# Interface substitutions in a minibinder against a bacterial SET domain protein

A tyrosine on a helix near the C-terminus marks one end of the binding site on the target, a bacterial SET domain-containing protein. The site extends from there across several loops to a strand bearing lysines and isoleucines. The binder is an 87-residue helical miniprotein. All structures and binding effects described here are computed estimates, and none has been tested by experiment.

Target sequence: MISNESDARFYVAKSTIKGAGKGLFAKIAIAKGDKLEVLGVLVPAKSLADRCTTYADAYKFRIGKYLLIPTGLGGIANHCDTPNAKKIIKGSRVYLSALRDINKGEEVLYIYGAYAQKRFLKG

Starting binder: SEEARLYIATMKLALKIVNKAKPEQEAFLEKVIGRVEFVVDEPEDPKSEEVLKIIKERIDKVKDPELKANLQELLKLLKQYYAVVNQ

Each candidate is made from the best design so far and compared with it. Target residues are identified as such, and all others belong to the binder.

## The target's tyrosine helix and lysine-bearing strand

Candidate 1 combines Ala14→Leu in helix 1 with Glu42→Gln in the loop after helix 2. Ala14 grazes target Ala114, and Glu42 rests against target Ile89. Of the two designs, the better predicted binder is by far the starting one. The candidate has no reliable placement on the target. Leucine may be too bulky at position 14, although the two substitutions cannot be separated.

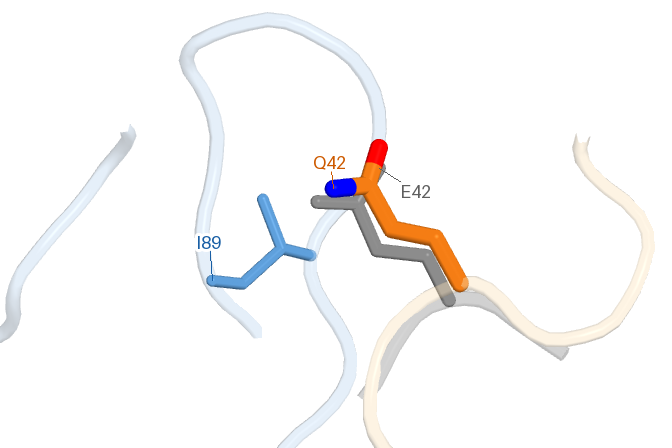
Glu42→Gln beside target Ile89, with the old side chain gray, the new one orange and the target residue blue. These views use one predicted model apiece and draw its polar contacts as dashes; only those that persist from model to model count as bonds in the text.

Candidate 2 carries Val18→Asp and Glu37→Ser. Val18 lies against target Ala114, Tyr115 and Lys118, while Glu37 contacts target Gly113 and hydrogen-bonds to the backbone of target Ala114. For this pair, the model expects binding to fall. The bound arrangement is uncertain, but aspartate probably suits a nonpolar contact poorly, and serine may be too short to reach the backbone.

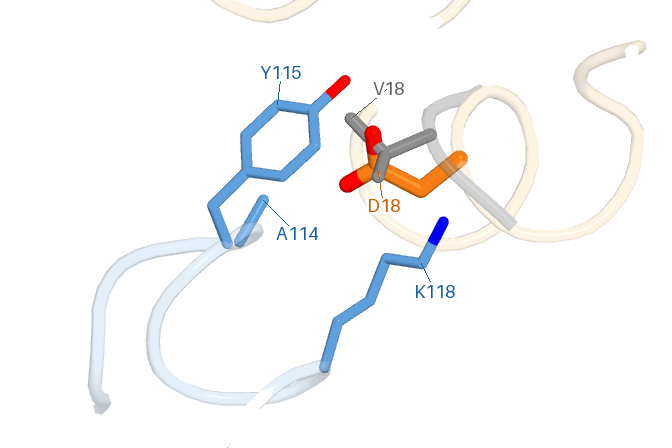
Val18→Asp, overlaid on the earlier pose, with target Ala114, Tyr115 and Lys118.

In candidate 3, Glu3→Trp replaces a salt-bridge partner of target Lys86, and Glu42→Met alters the contact with target Ile89. Should both be made, recognition is predicted to deteriorate. Trp3 lies against target Lys86 and Leu99, and Met42 stays on target Ile89. Target Lys86 also gains a hydrogen bond with the Val40 backbone and packing from Tyr81. These additions may not repay the lost charge pair.

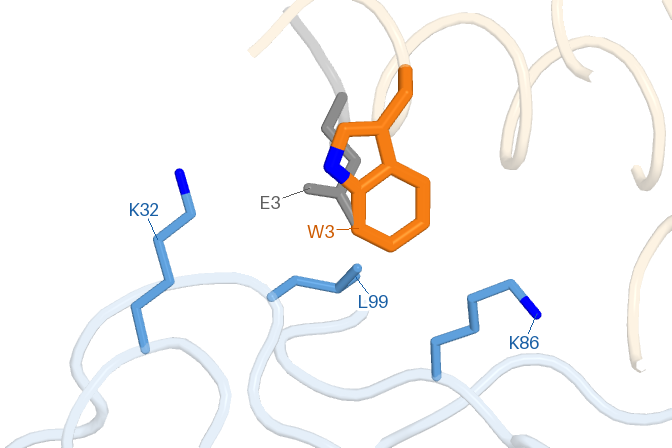
Glu3→Trp with target Lys32, Lys86 and Leu99.

Candidate 4 pairs Lys12→Tyr with Glu44→His. Lys12 touches target Asp81 and hydrogen-bonds to its backbone, and Glu44 forms a salt bridge with target Lys90. Between this candidate and the starting design, the prediction strongly favors the latter. No dependable complex emerges, possibly because both substitutions remove a charge that complements the nearby target surface.

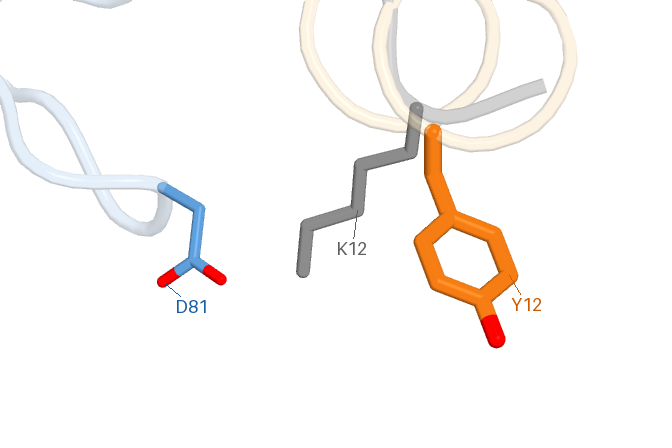
Lys12→Tyr, overlaid on the earlier pose, beside target Asp81.

Candidate 5 shortens the loop side chains that meet target Ile89 and Lys90, through Glu42→Asn and Glu44→Asp. Binding is expected to weaken. Both local contacts survive, including the salt bridge, but Lys12 loses its hydrogen bond to the backbone of target Asp81. The contacts at the substituted positions do not explain the decline.

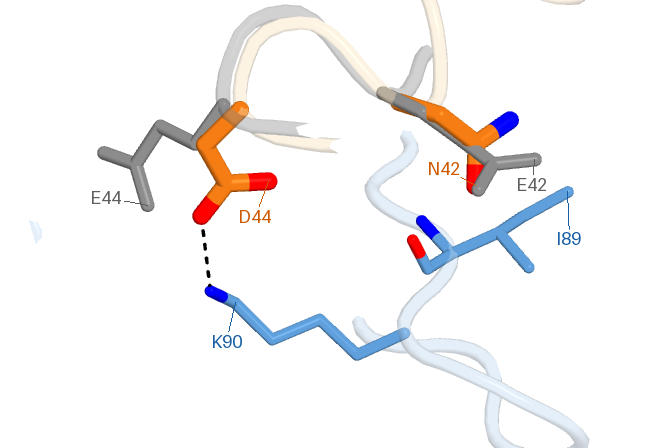
Glu42→Asn and Glu44→Asp with target Ile89 and Lys90.

Candidate 6 introduces Met11→Val and Glu30→Lys, where the original residues lean on target Ile111 and Tyr115, respectively. With these changes, modeled recognition deteriorates sharply. The binder's position is unresolved. Valine has less reach and lower helix propensity than methionine, and Lys30 may bring positive charge toward target Lys118, so either could contribute.

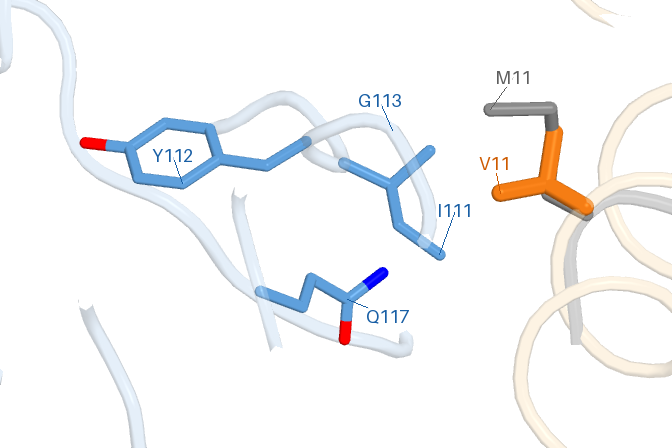
Met11→Val with target Ile111, Tyr112, Gly113 and Gln117.

Candidate 7 preserves charge with Glu3→Asp and Lys12→Arg, at residues that engage target Lys86 and Asp81. Of the candidate and the best design so far, neither is the better predicted binder, so the starting design stays. Asp3 pairs with target Lys32 instead, which also gains a hydrogen bond from Ser1. Arg12 keeps the bond to the backbone of target Asp81. One salt bridge appears to stand in for another.

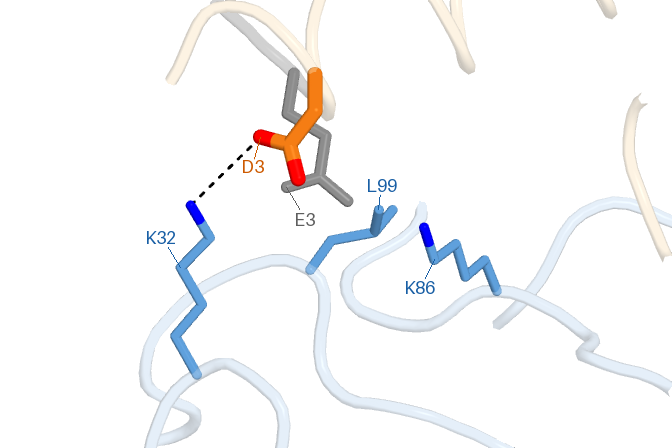
Glu3→Asp with target Lys32, Lys86 and Leu99.

Candidate 8 joins Asn19→Gly, at a glancing contact with target Lys118, to Glu42→Lys, at the contact with target Ile89. The model expects binding to fall steeply. It offers no trustworthy geometry. Glycine could destabilize helix 1, and the part played by Lys42 is unknown.

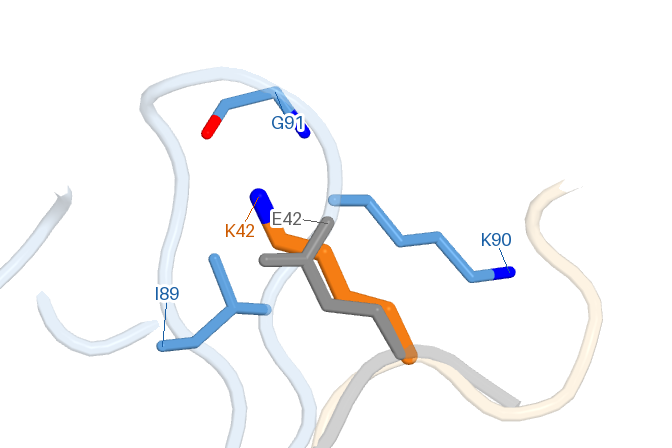
Glu42→Lys, overlaid on the earlier pose, with target Ile89, Lys90 and Gly91.

Candidate 9 contains Met11→Gln and Leu29→Ile. Met11 sits against target Ile111, while Leu29 only brushes target Tyr115. Should both be made, recognition is predicted to continue about unaltered, and the pair is not kept. Both new residues reproduce the old contacts, suggesting that length matters more than hydrophobicity at position 11. The Lys12 hydrogen bond, a salt bridge from Glu26 to target Lys118 and Glu37's packing against target Gly113 disappear without evident cost.

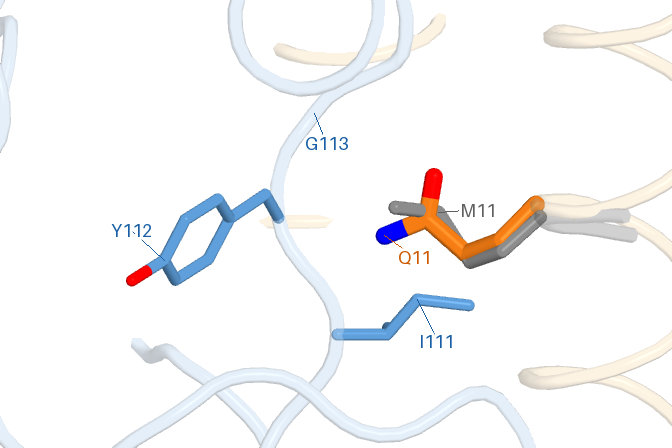
Met11→Gln with target Ile111, Tyr112 and Gly113.

Candidate 10 makes Ala14→Glu, at the faint contact with target Ala114, and Glu44→Val, at the salt bridge with target Lys90. Of the two designs, the starting one is computed to bind much better. The candidate cannot be positioned with confidence. Both larger residues tried at position 14 accompany large losses, hinting at limited room, though valine also forfeits the charge pair.

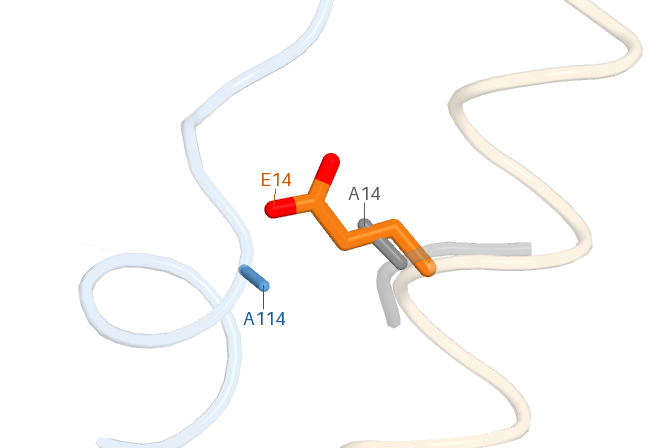
Ala14→Glu, overlaid on the earlier pose, beside target Ala114.

## The binder's N-terminus and second helix

Candidate 11 carries Ser1→Asp and Ala4→Glu. Both original residues skim target Leu99, and Ser1 also skims target Lys32. For this pair, the model expects binding to rise, and the candidate becomes the best design so far. Glu4 lies along target Arg100 and forms a salt bridge with it, whereas Asp1 makes only marginal contact with target Lys32. Better charge complementarity is the likely reason, though neither substitution is tested alone.

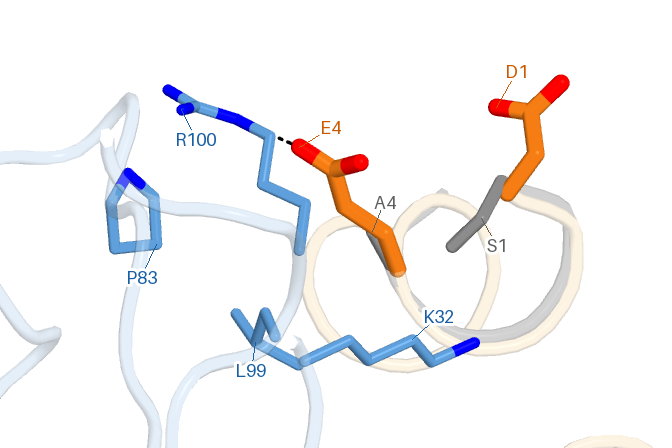
Ala4→Glu and Ser1→Asp with target Lys32, Pro83, Leu99 and Arg100.

Candidate 12 reverses charges with Glu4→Arg and Glu42→Lys, at the contacts with target Arg100 and Ile89. If both are introduced, predicted recognition deteriorates severely. No binding mode is well defined. Replacing acidic residues with basic ones plausibly causes repulsion from this basic surface, particularly at target Arg100.

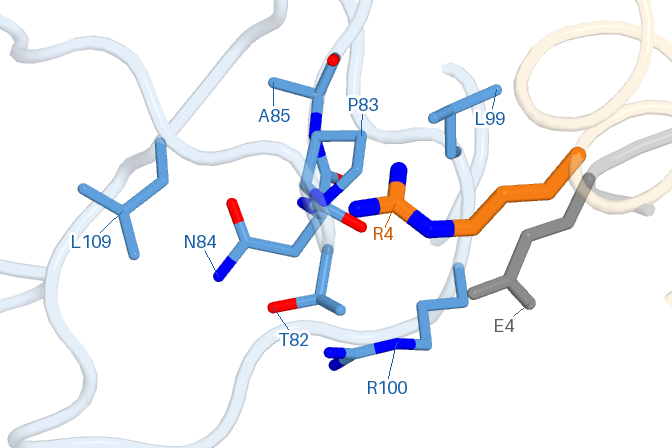
Glu4→Arg, overlaid on the earlier pose, near target Pro83, Leu99 and Arg100.

Candidate 13 alters helix 2 with Glu30→Leu and Asp41→Gln. Glu30 meets target Tyr115 through packing and a backbone hydrogen bond. Asp41 forms a salt bridge with target Lys87 and lies against target Ile89, sharing a main-chain hydrogen bond with it. Of the two designs, candidate 11 is much the better predicted binder. The new complex is too uncertain to inspect, but neutral glutamine cannot keep the salt bridge, which may account for the loss.

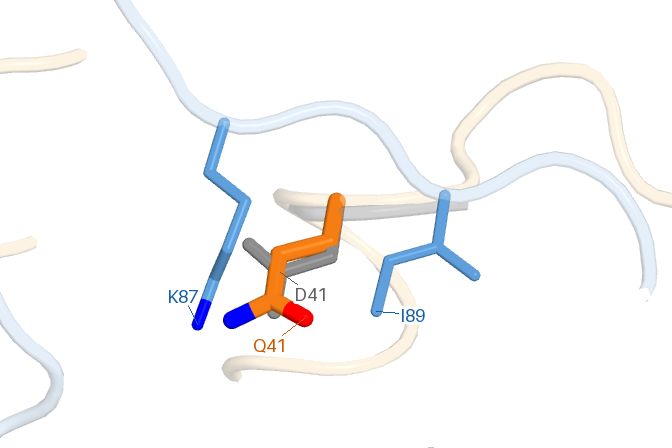
Asp41→Gln with target Lys87 and Ile89.

Candidate 14 combines Ile33→Phe and Glu37→Lys. Ile33 abuts target Tyr115, and Glu37 engages target Gly113 and the backbone of target Ala114. Binding is expected to decline. The binder adopts a different pose, with Phe33 against target Cys52 and Lys37 against target Thr54 and Tyr55. A carboxylate suits the exposed amides at the start of a helix, so lysine, perhaps along with the bulkier ring, may disfavor the original site.

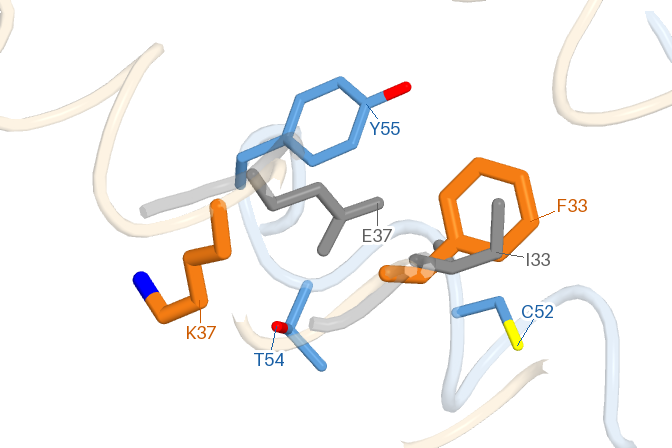
Glu37→Lys and Ile33→Phe with target Cys52, Thr54 and Tyr55, the old binder overlaid on the new pose.

Candidate 15 pairs Glu30→Leu, at the contact with target Tyr115, with Asp45→Asn, at a loop position lacking a consistent target partner. Should both be made, recognition is predicted to improve, and both are carried forward. Leu30 keeps the packing and backbone hydrogen bond, while Asn45 remains unengaged. Leucine may suit the aromatic ring better, although Asn45 could act indirectly. The result also points to Asp41→Gln as the likelier liability in candidate 13.

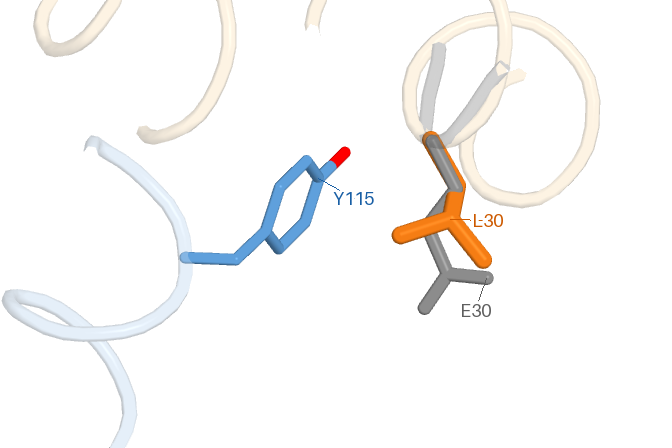
Glu30→Leu beside target Tyr115.

## The binder's helical face and adjoining loop

Candidate 16 introduces Leu15→Ala and Glu42→Arg. Leu15 presses against target Ala114 and Gln117, and Glu42 against target Ile89. Of this candidate and the preceding one, the better predicted binder is the new design, which becomes the best so far. Ala15 only grazes the same partners, Arg42 stays on target Ile89, and Pro43 now meets target Ile88, while Glu44 loses its salt bridge. A small resettling of the interface may be responsible. Positive charge at position 42 thus seems insufficient to explain the losses in the Lys42 candidates.

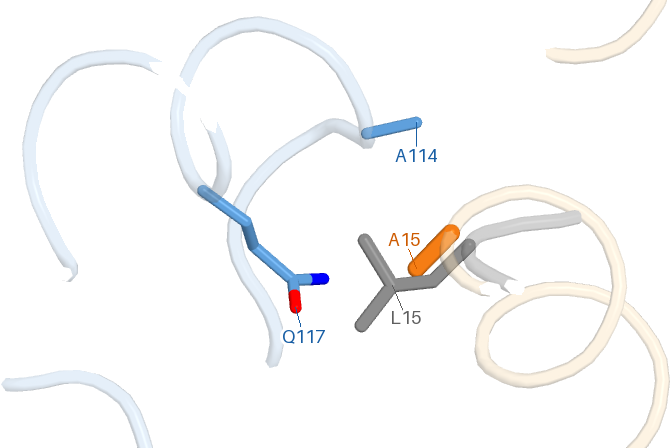
Leu15→Ala with target Ala114 and Gln117.

Candidate 17 carries Glu4→Arg, at the salt bridge with target Arg100, and Val18→Ile, at the contact with target Ala114, Tyr115 and Lys118. For these substitutions, the model expects binding to fall. Arg4 hydrogen-bonds to the backbone of target Pro83 and touches target Leu99 and Arg100, bringing like charges close together. Ile18 retains only target Ala114, and Pro43 leaves target Ile88. Repulsion and poorer packing may both contribute.

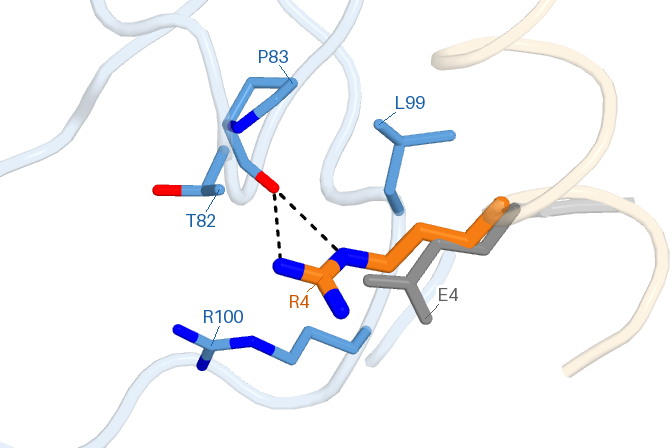
Glu4→Arg with target Thr82, Pro83, Leu99 and Arg100.

Candidate 18 makes Glu37→Ile and Arg42→His, where the old residues meet target Gly113 and Ala114, and target Ile89, respectively. With both in place, recognition is predicted to deteriorate greatly. The model settles on no convincing orientation. Isoleucine cannot accept glutamate's hydrogen bond, a possible cause consistent with the losses accompanying serine and lysine at position 37.

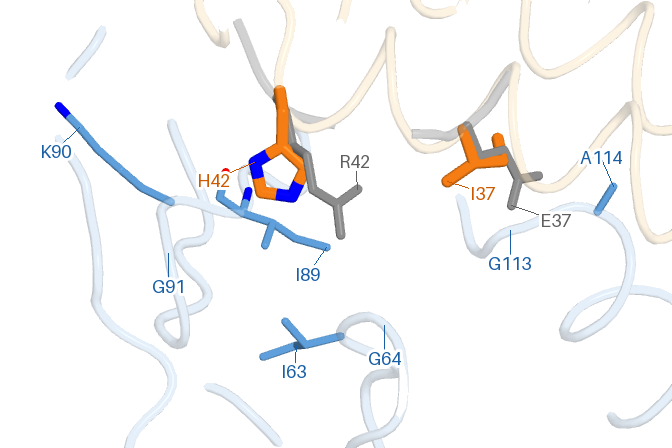
Glu37→Ile and Arg42→His, overlaid on the earlier pose, near target Ile89, Gly113 and Ala114.

Candidate 19 combines Glu26→Trp and Pro43→Leu. Glu26 hydrogen-bonds to target Tyr115 and pairs with target Lys118, while Pro43 rests on target Ile88. Between this candidate and the best design so far, the latter is predicted to bind far better. The candidate's contacts cannot be reliably assigned. Tryptophan removes the carboxylate serving both polar interactions, and leucine may loosen a loop that proline restrains.

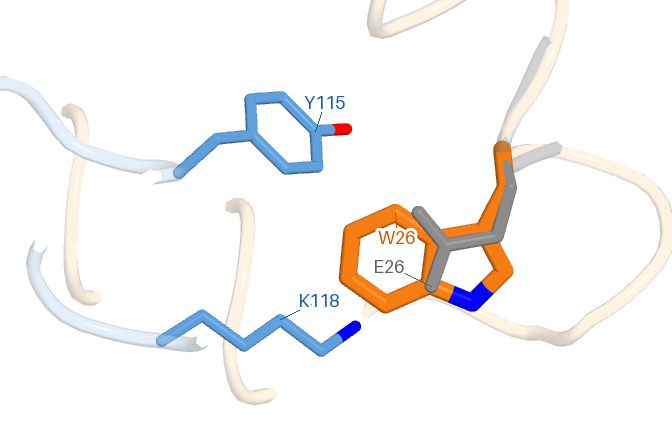
Glu26→Trp, overlaid on the earlier pose, with target Tyr115 and Lys118.

## The interface as a whole

The best design overall is candidate 16, which carries Ser1→Asp, Ala4→Glu, Leu15→Ala, Glu30→Leu, Glu42→Arg and Asp45→Asn. It is predicted to bind far better than the starting design, and its interface is modeled with confidence.

Final binder: DEEERLYIATMKLAAKIVNKAKPEQEAFLLKVIGRVEFVVDRPENPKSEEVLKIIKERIDKVKDPELKANLQELLKLLKQYYAVVNQ

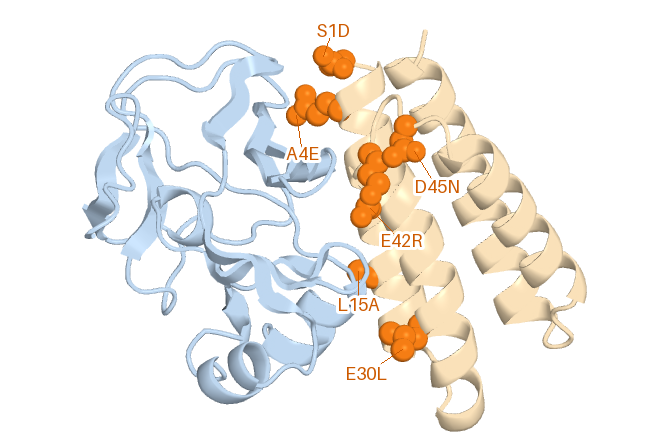
The final complex, with the target pale blue, the binder pale orange and the side chains that differ from the start as orange spheres.

The predictions favor acidic side chains opposite the target's basic residues. In the final complex, Asp1, Glu3, Glu4 and Asp41 pair with target Lys32, Lys86, Arg100 and Lys87, respectively. Around target Tyr115, the favored arrangement is an aliphatic surface of Val18, Leu30 and Ile33. It is flanked by Glu26, which engages target Tyr115 and Lys118, and Glu37, which hydrogen-bonds to the backbone of target Ala114.

Elsewhere, the models favor a long side chain at position 11 against target Ile111, a basic residue at position 12 near target Asp81, and alanine at position 14. Tyr7 and Ile8 supply packing and Tyr81 a hydrogen bond, though none is varied. Ala15 and Arg42 are favored as a pair, with Arg42 and Pro43 covering target Ile89 and Ile88.

The predictions argue against arginine at position 4, bulk at position 14, aspartate at position 18, glycine within helix 1, and loss of the carboxylates at positions 26, 37 and 41. Because every candidate changes two residues at once, each preference for a single position remains an inference.